# Substitutions in a minibinder against a SprT-like protein

The target is a SprT-like domain-containing protein from Planctomycetota, and the sequence used may represent one domain of it. Its site combines exposed β-strands, neighbouring helices and the loops between them.

Target sequence: MTWQQSKNKAVYKKSNSIKDTLFKPNKTTMMYAKRLLISADAAERQVLGQKLLNEISQSLSIPPPQLNVYDKRQNHSLKDGKLMKKTYGTYKAGNITINNKTAIRQTVVAPKTFLDTLIHEFMHHYDYEVLKLPSSLHTAGFYYRLGDIMKKLIR

Starting minibinder, 93 residues: MRPPLSRLEVILNDYDDDPDMTLVIDRDPDGRVRYVFRSKPNFLGLRGPVRKVFRTREELLRFLKRMERYQSSVREFIEEFLDFFEERERRRQ

Predicted complex (target, then binder):
């Protein structure tokens, strides 16, 4: 089985060469992150999440992505108990979608998990808008950059 | 020889249909249940591919807790899957 790695080789190399983000935290970004870490409601998370993304995007001089938080279960599939796949959130063309209930138990997503998911999807936006990558793969560099933003948000 | 009792695949990459992580619950040759975790290189910042075998869900969840630095939602999803699997097995008794 091939990963199509020959086509992705240049993207992997560039993505892995950049371990930090250009994000500069400020009081406002840290406040919104702190509020999200005690949040539960989908409408509240959409408002606070969008405000956080706007502040991060302004710091990076990029257009902010649009956030939609729905009060429903996360997408998943299960077939005969053998195969289950899950999408935690989605990013497409500047749009981030997060469902606020867990896939199986349908309970409210934990605050840390919500923030992790939000920043994970934003990192795709960062890869396109800041790094100008033609695709945003889950490289080691992607996770290093995700860790960098999260560290800066939660001081 | 037998097919696995259950299988979970986690796909985080929008551009690749291959799972970033799989968890297979099967029986070893002695008939004992085991949990076989596999992940791609670089999954959640790990170096190289990971393959680990656990005998209990508690062992697996402790391993996953050490990984949650980057994305706790993966552990939560695996926990939900394990609850689903165990409920199904209870109903079969």

All structures and binding outcomes here come from computational prediction, not from measurement. Each variant is made from, and compared with, the best design so far, called the incumbent.

## Strand 1 and nearby loops

The first variant, L12→S, replaces a strand 1 leucine that rests against target H138 and hydrogen bonds to it through the backbone. Calculations indicate that the substitution is neutral toward complex formation, and it is not kept. The serine still hydrogen bonds to H138, and binder D20 now contacts that histidine too, which may offset the lost leucine packing.

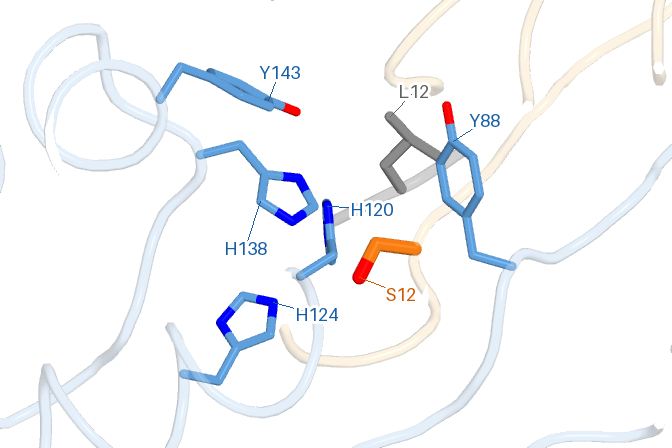
L12→S near target Y88, H120, H124, H138 and Y143, with the old side chain gray, the new one orange and target residues blue. Only one of the repeated predictions is pictured each time, with dashes for its possible hydrogen bonds; the text counts only contacts that most of the models share.

F43→Y adds a hydroxyl to a binder loop residue that only grazes target Y143. Predicted association seems to hold, so the incumbent stays. The tyrosine packs against Y143, but the pose shifts and strand 1 trades some contacts for others, apparently with no net benefit.

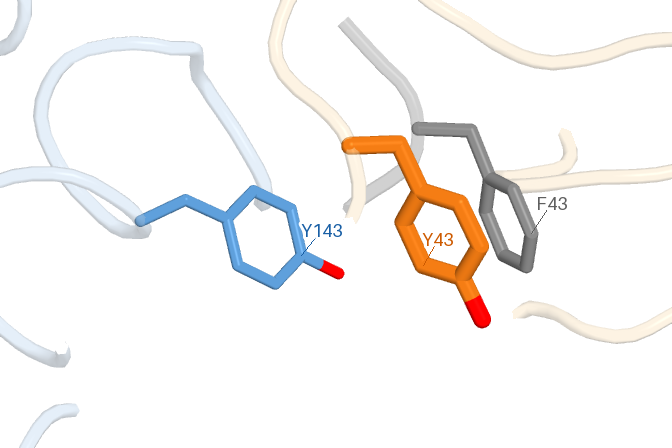
F43→Y beside target Y143.

The next variant combines R7→Y and Y15→F. Binder R7 lies against target K82 and makes backbone hydrogen bonds with G81, K82 and L83, while binder Y15 touches target S135 and L137. The variant is predicted to bind as well as the incumbent and is not adopted. Y7 still meets K82, without the backbone bonds, and F15 still meets L137, suggesting that neither original side chain is essential in this pose.

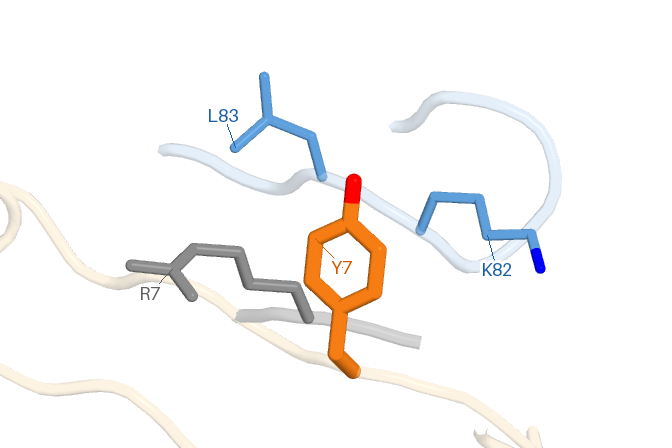
R7→Y beside target K82 and L83.

## Helix 2 and the loop before it

Q71→N shortens a binder loop residue that hydrogen bonds to target H120. It comes with E80→L, at a helix 2 glutamate that lies against target T102, I104 and R105 and hydrogen bonds to T102 and the I104 backbone. Benchmarked against the incumbent, the variant ranks lower for predicted binding. No reliable pose emerges. Leucine cannot make the glutamate's side-chain hydrogen bonds, and asparagine may fall short of H120, so either could be responsible.

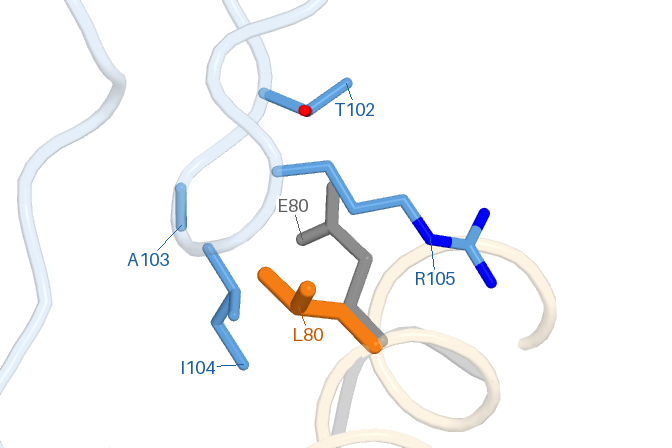
E80→L near target T102, A103, I104 and R105, with the variant laid onto the earlier design's pose.

P3→W changes a binder proline at the fringe of target K82, while E80→Q removes the charge from the same helix 2 glutamate. Calculations indicate that the pair disfavors complex formation, again leaving the pose uncertain. Both variants lacking E80 fare worse, consistent with a preference for a carboxylate near the target's backbone amides and R105, although neither isolates this position.

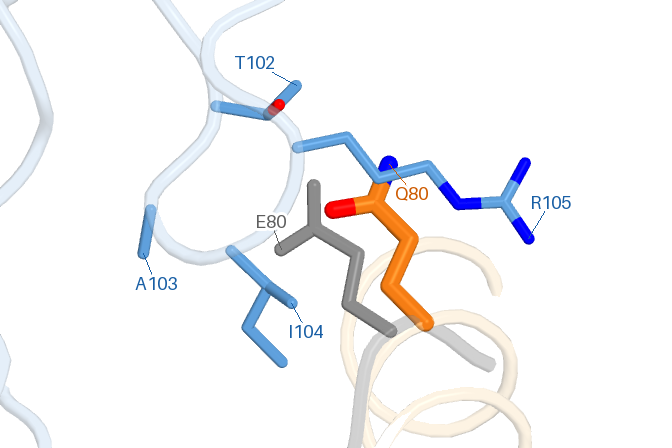
E80→Q near target T102, A103, I104 and R105.

F77→W enlarges a helix 2 aromatic residue that sits against target M84, K86 and Y88. Modelled association seems to improve, and this variant becomes the incumbent. The tryptophan packs against K86 and Y88 in a shifted pose, where binder D18 hydrogen bonds to target Y12 and binder D20 to target H138. The broader indole probably suits the surface formed by the lysine's aliphatic stem and the tyrosine ring, though the repositioning may also contribute.

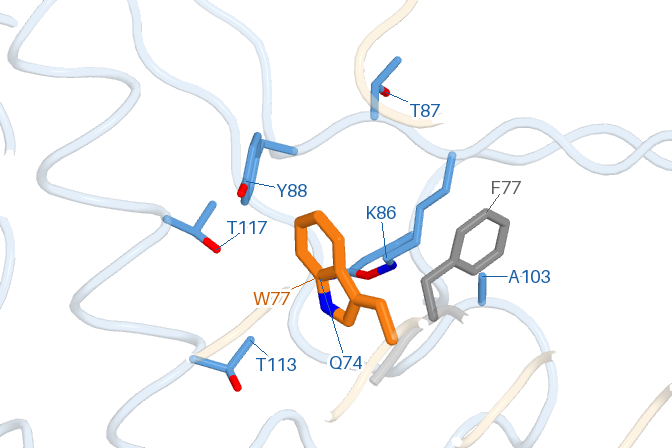
F77→W among target Q74, K86, T87, Y88, A103, T113 and T117.

## Around the target's histidines

D14→E, Q71→R and S72→A all fall in binder loops. In the incumbent, D14 makes only marginal contact with target K85, Q71 hydrogen bonds to target Y88 and touches Y143, and S72 hydrogen bonds to target D116. The variant is predicted to be a far better binder, and all three substitutions are carried forward.

E14 now hydrogen bonds to target H120, H124 and H138, despite lying near the like-charged E121. R71 forms a salt bridge with target D116, A72 rests against target K112, and binder S73 takes up hydrogen bonding to D116. The longer acid's reach into the histidines and the new charge pair are both plausible causes, but their shares cannot be separated.

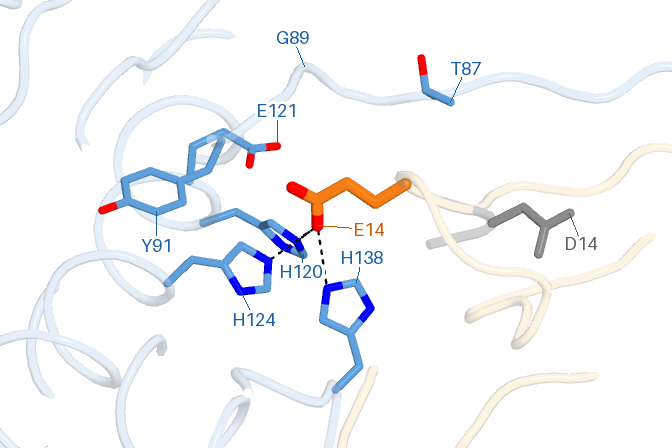
D14→E near target H120, E121, H124 and H138, with the old binder laid onto the new pose.

L12→P changes the strand 1 leucine, now lying along target K86, T87 and Y88, and E14→D shortens the acid that bonds to the histidines. This variant ranks below the incumbent for predicted binding. P12 touches target H138, D14 scarcely reaches target H124 and S136, and binder E9 and I11 lose backbone bonds to the target. The result fits a need for glutamate's length, but proline lacks an amide hydrogen and could itself distort the strand.

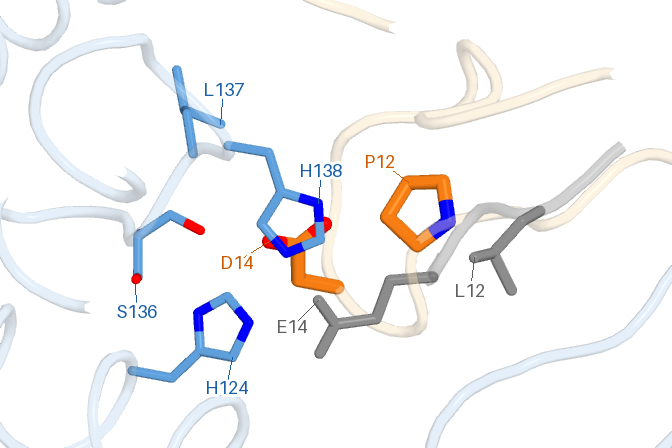
E14→D and L12→P near target H124, S136, L137 and H138, with the old binder laid onto the new pose.

## The binder's helices

F81→I and R88→L both lie in helix 2. Binder F81 packs against target M84, K86 and I104, and binder R88 hydrogen bonds to the backbone of target G81. Calculations indicate that the pair strongly disfavors complex formation. I81 retains only M84, L88 makes no consistent contact, and binder E14 loses its bond to target H124. The smaller, branched isoleucine probably underfills the hydrophobic patch, while leucine cannot replace arginine as a hydrogen bond donor.

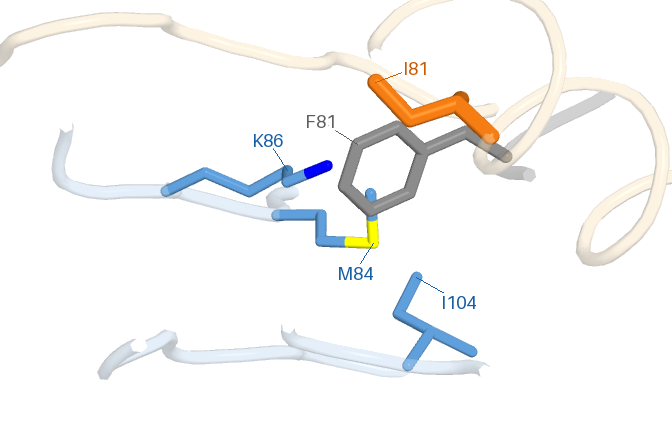
F81→I beside target M84, K86 and I104.

Y70→M alters a helix 1 residue that has no persistent contact with the target. Predicted association seems to deteriorate sharply, and no dependable pose is obtained. Interface contacts do not explain this. The tyrosine may support the binder's fold or position the adjacent loop carrying R71.

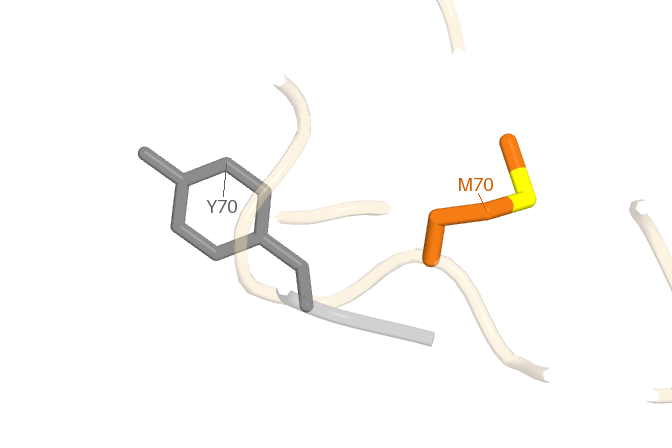
Y70→M, with no target residue close enough to be drawn.

## The paired strands and adjoining loops

E9→D shortens a strand 1 residue that packs against target L83 and makes backbone hydrogen bonds with K82 and M84. The variant is predicted to be a far worse binder than the incumbent. D9 pairs instead with target M84 and K86, and binder I11 loses its contacts with L83 and M84. The strand appears to slip out of register, perhaps because aspartate favors β-structure less and offers less side chain to lay against L83.

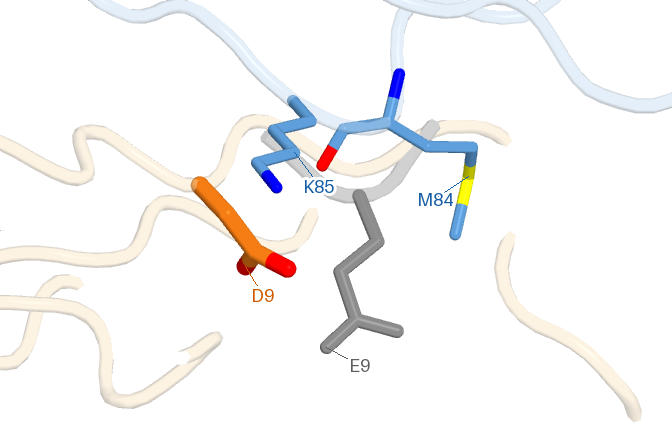
E9→D near target M84 and K85, with the old binder laid onto the new pose.

D18→I places a hydrophobic side chain at a binder loop position that now only brushes target Y12. It ranks far below the incumbent for predicted binding. The isoleucine finds no lasting partner, and binder E9 and I11 lose backbone bonds to the target. So faint an original contact hardly explains the outcome, and an effect on loop conformation is possible.

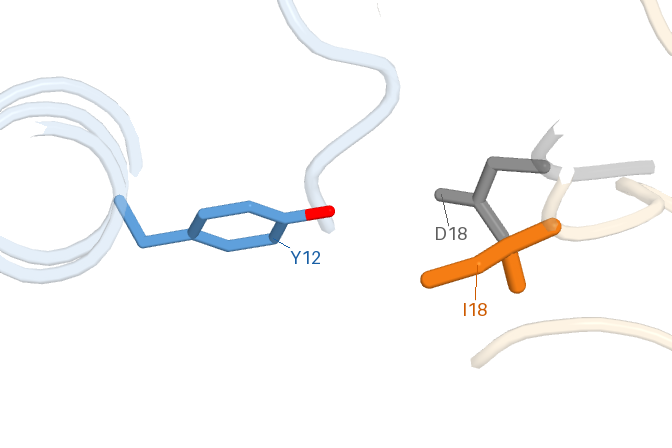
D18→I near target Y12.

L8→M, Y15→S and F43→L come together. Binder L8 contacts target M84, Y15 lightly touches target Y91 and H124, and F43 packs against target Y88 and Y143. Calculations indicate that the combination disfavors complex formation. In a shifted pose, M8 meets L83, S15 has no stable contact, L43 keeps only Y143, and binder E9 loses its pairing with target K82. Reduced aromatic surface and disturbed strand pairing may both matter.

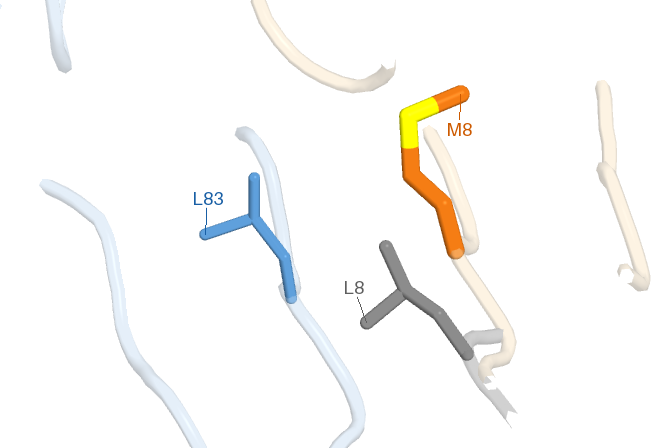
L8→M beside target L83, with the old binder laid onto the new pose.

## Polar contacts and the edges of the site

E76→L replaces a helix 2 glutamate that hydrogen bonds to target T113 and the backbone of A110. Modelled association seems to weaken. Leucine makes only glancing contact with those residues, suggesting that this spot calls for a hydrogen bond acceptor more than for hydrophobic bulk.

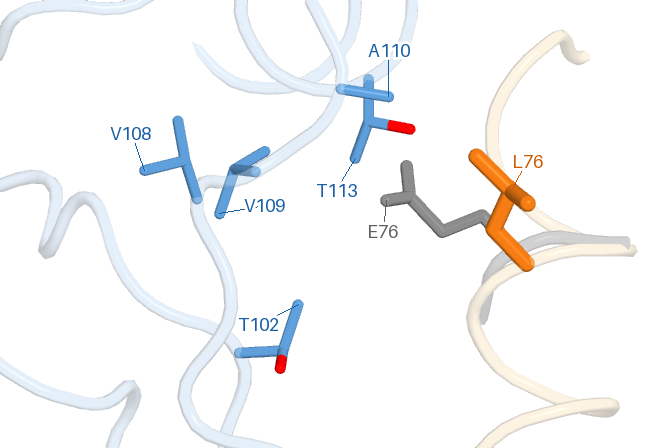
E76→L near target T102, V108, V109, A110 and T113.

N13→S changes a strand 1 residue whose backbone pairs with target K86, and K40→R changes a binder loop lysine that hydrogen bonds to the backbone of target H138. The variant is predicted to be a better binder and becomes the incumbent. S13 preserves the pairing, R40 packs against target H138 and Y143, and binder D18 gains a hydrogen bond to H138. The flat guanidinium group may suit these rings, although the serine's contribution cannot be excluded.

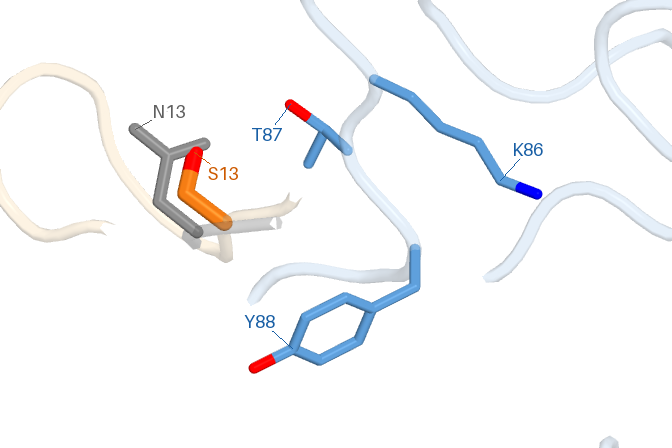
N13→S near target K86, T87 and Y88.

N42→E introduces a charge at a binder loop position resting against target A140 and Y143. Against the new incumbent, it ranks lower for predicted binding. E42 adds contact with target T139, but binder R40 loses Y143 and binder R71 loses a hydrogen bond to target H120. The acid finds no positive partner on the target and may unsettle its neighbours.

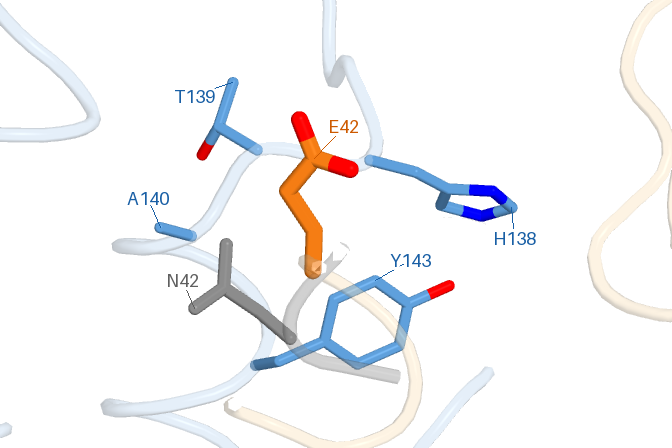
N42→E near target H138, T139, A140 and Y143.

L8→N and E9→R alter strand 1, where L8 lies against target K82 and E9 touches target L83 while pairing with K82 and M84. Calculations indicate that the pair strongly disfavors complex formation. R9 keeps those contacts, but N8 hardly engages the target, and binder V10, I11 and L12 lose packing along target M84 to K86. Asparagine's poor strand propensity or added positive charge beside this lysine-rich stretch could be the cause.

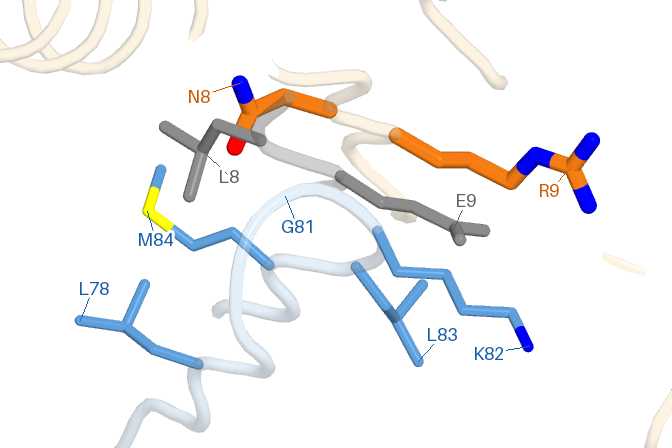
L8→N and E9→R near target L78, G81, K82, L83 and M84.

Y15→D, N42→E and G48→R all fall in binder loops. Y15 hydrogen bonds to the backbone of target Y91, N42 contacts target A140 and Y143, and G48 has no regular target contact. Predicted association seems to deteriorate. Neither D15 nor R48 engages the target consistently, while E42 again reaches T139 and binder R40 again loses Y143. Since N42→E is unfavorable alone, the other substitutions need not be at fault.

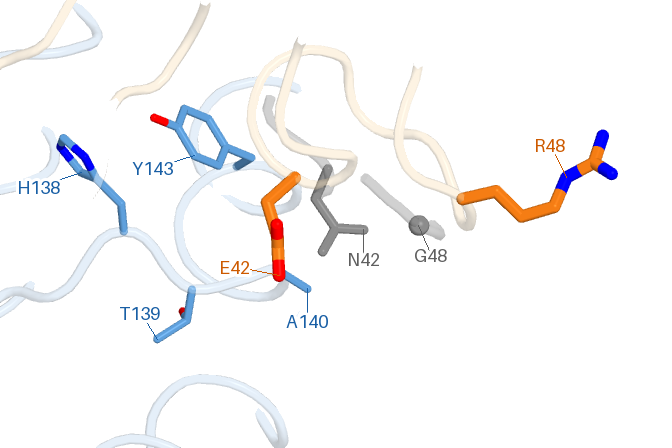
N42→E and G48→R, shown with target H138, T139, A140 and Y143.

## The interface as a whole

The best design carries N13→S, D14→E, K40→R, Q71→R, S72→A and F77→W. Its interface is modelled with confidence, and it is predicted to bind far better than the starting design.

Final sequence: MRPPLSRLEVILSEYDDDPDMTLVIDRDPDGRVRYVFRSRPNFLGLRGPVRKVFRTREELLRFLKRMERYRASVREWIEEFLDFFEERERRRQ

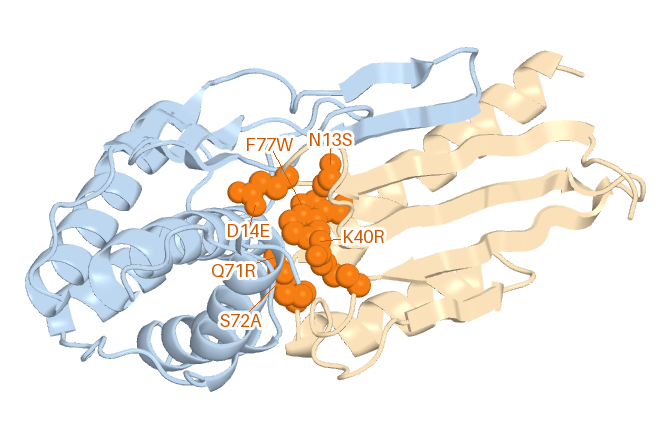
The final complex, with the target pale blue, the binder pale orange and side chains that differ from the start as orange spheres.

The predictions favor a binder strand paired in register with target K82 to K86, through the backbones of binder E9, I11 and S13. Helix 2 is best served by large aromatic residues: W77 against target Y88 and T113, and F81 and F84 against M84 and I104. Acids are favored around them, with binder E76 bonding to target A110 and T113, and E80 to target K86 and the A103 to R105 backbone.

In the loops, the models favor glutamate at binder position 14 to reach target H120, H124 and H138, arginine at 71 opposite target D116, and arginine at 40 against target H138 and Y143. These preferences rest on combined substitutions and are less certain individually than the one for W77.

The predictions argue against aspartate at binder position 9, glutamate at 42 and leucine at 76 and, more tentatively, against removing the charge at 80 or the ring at 81. They also favor retaining binder Y70 and D18, which appear to matter even when they make little or no contact with the target.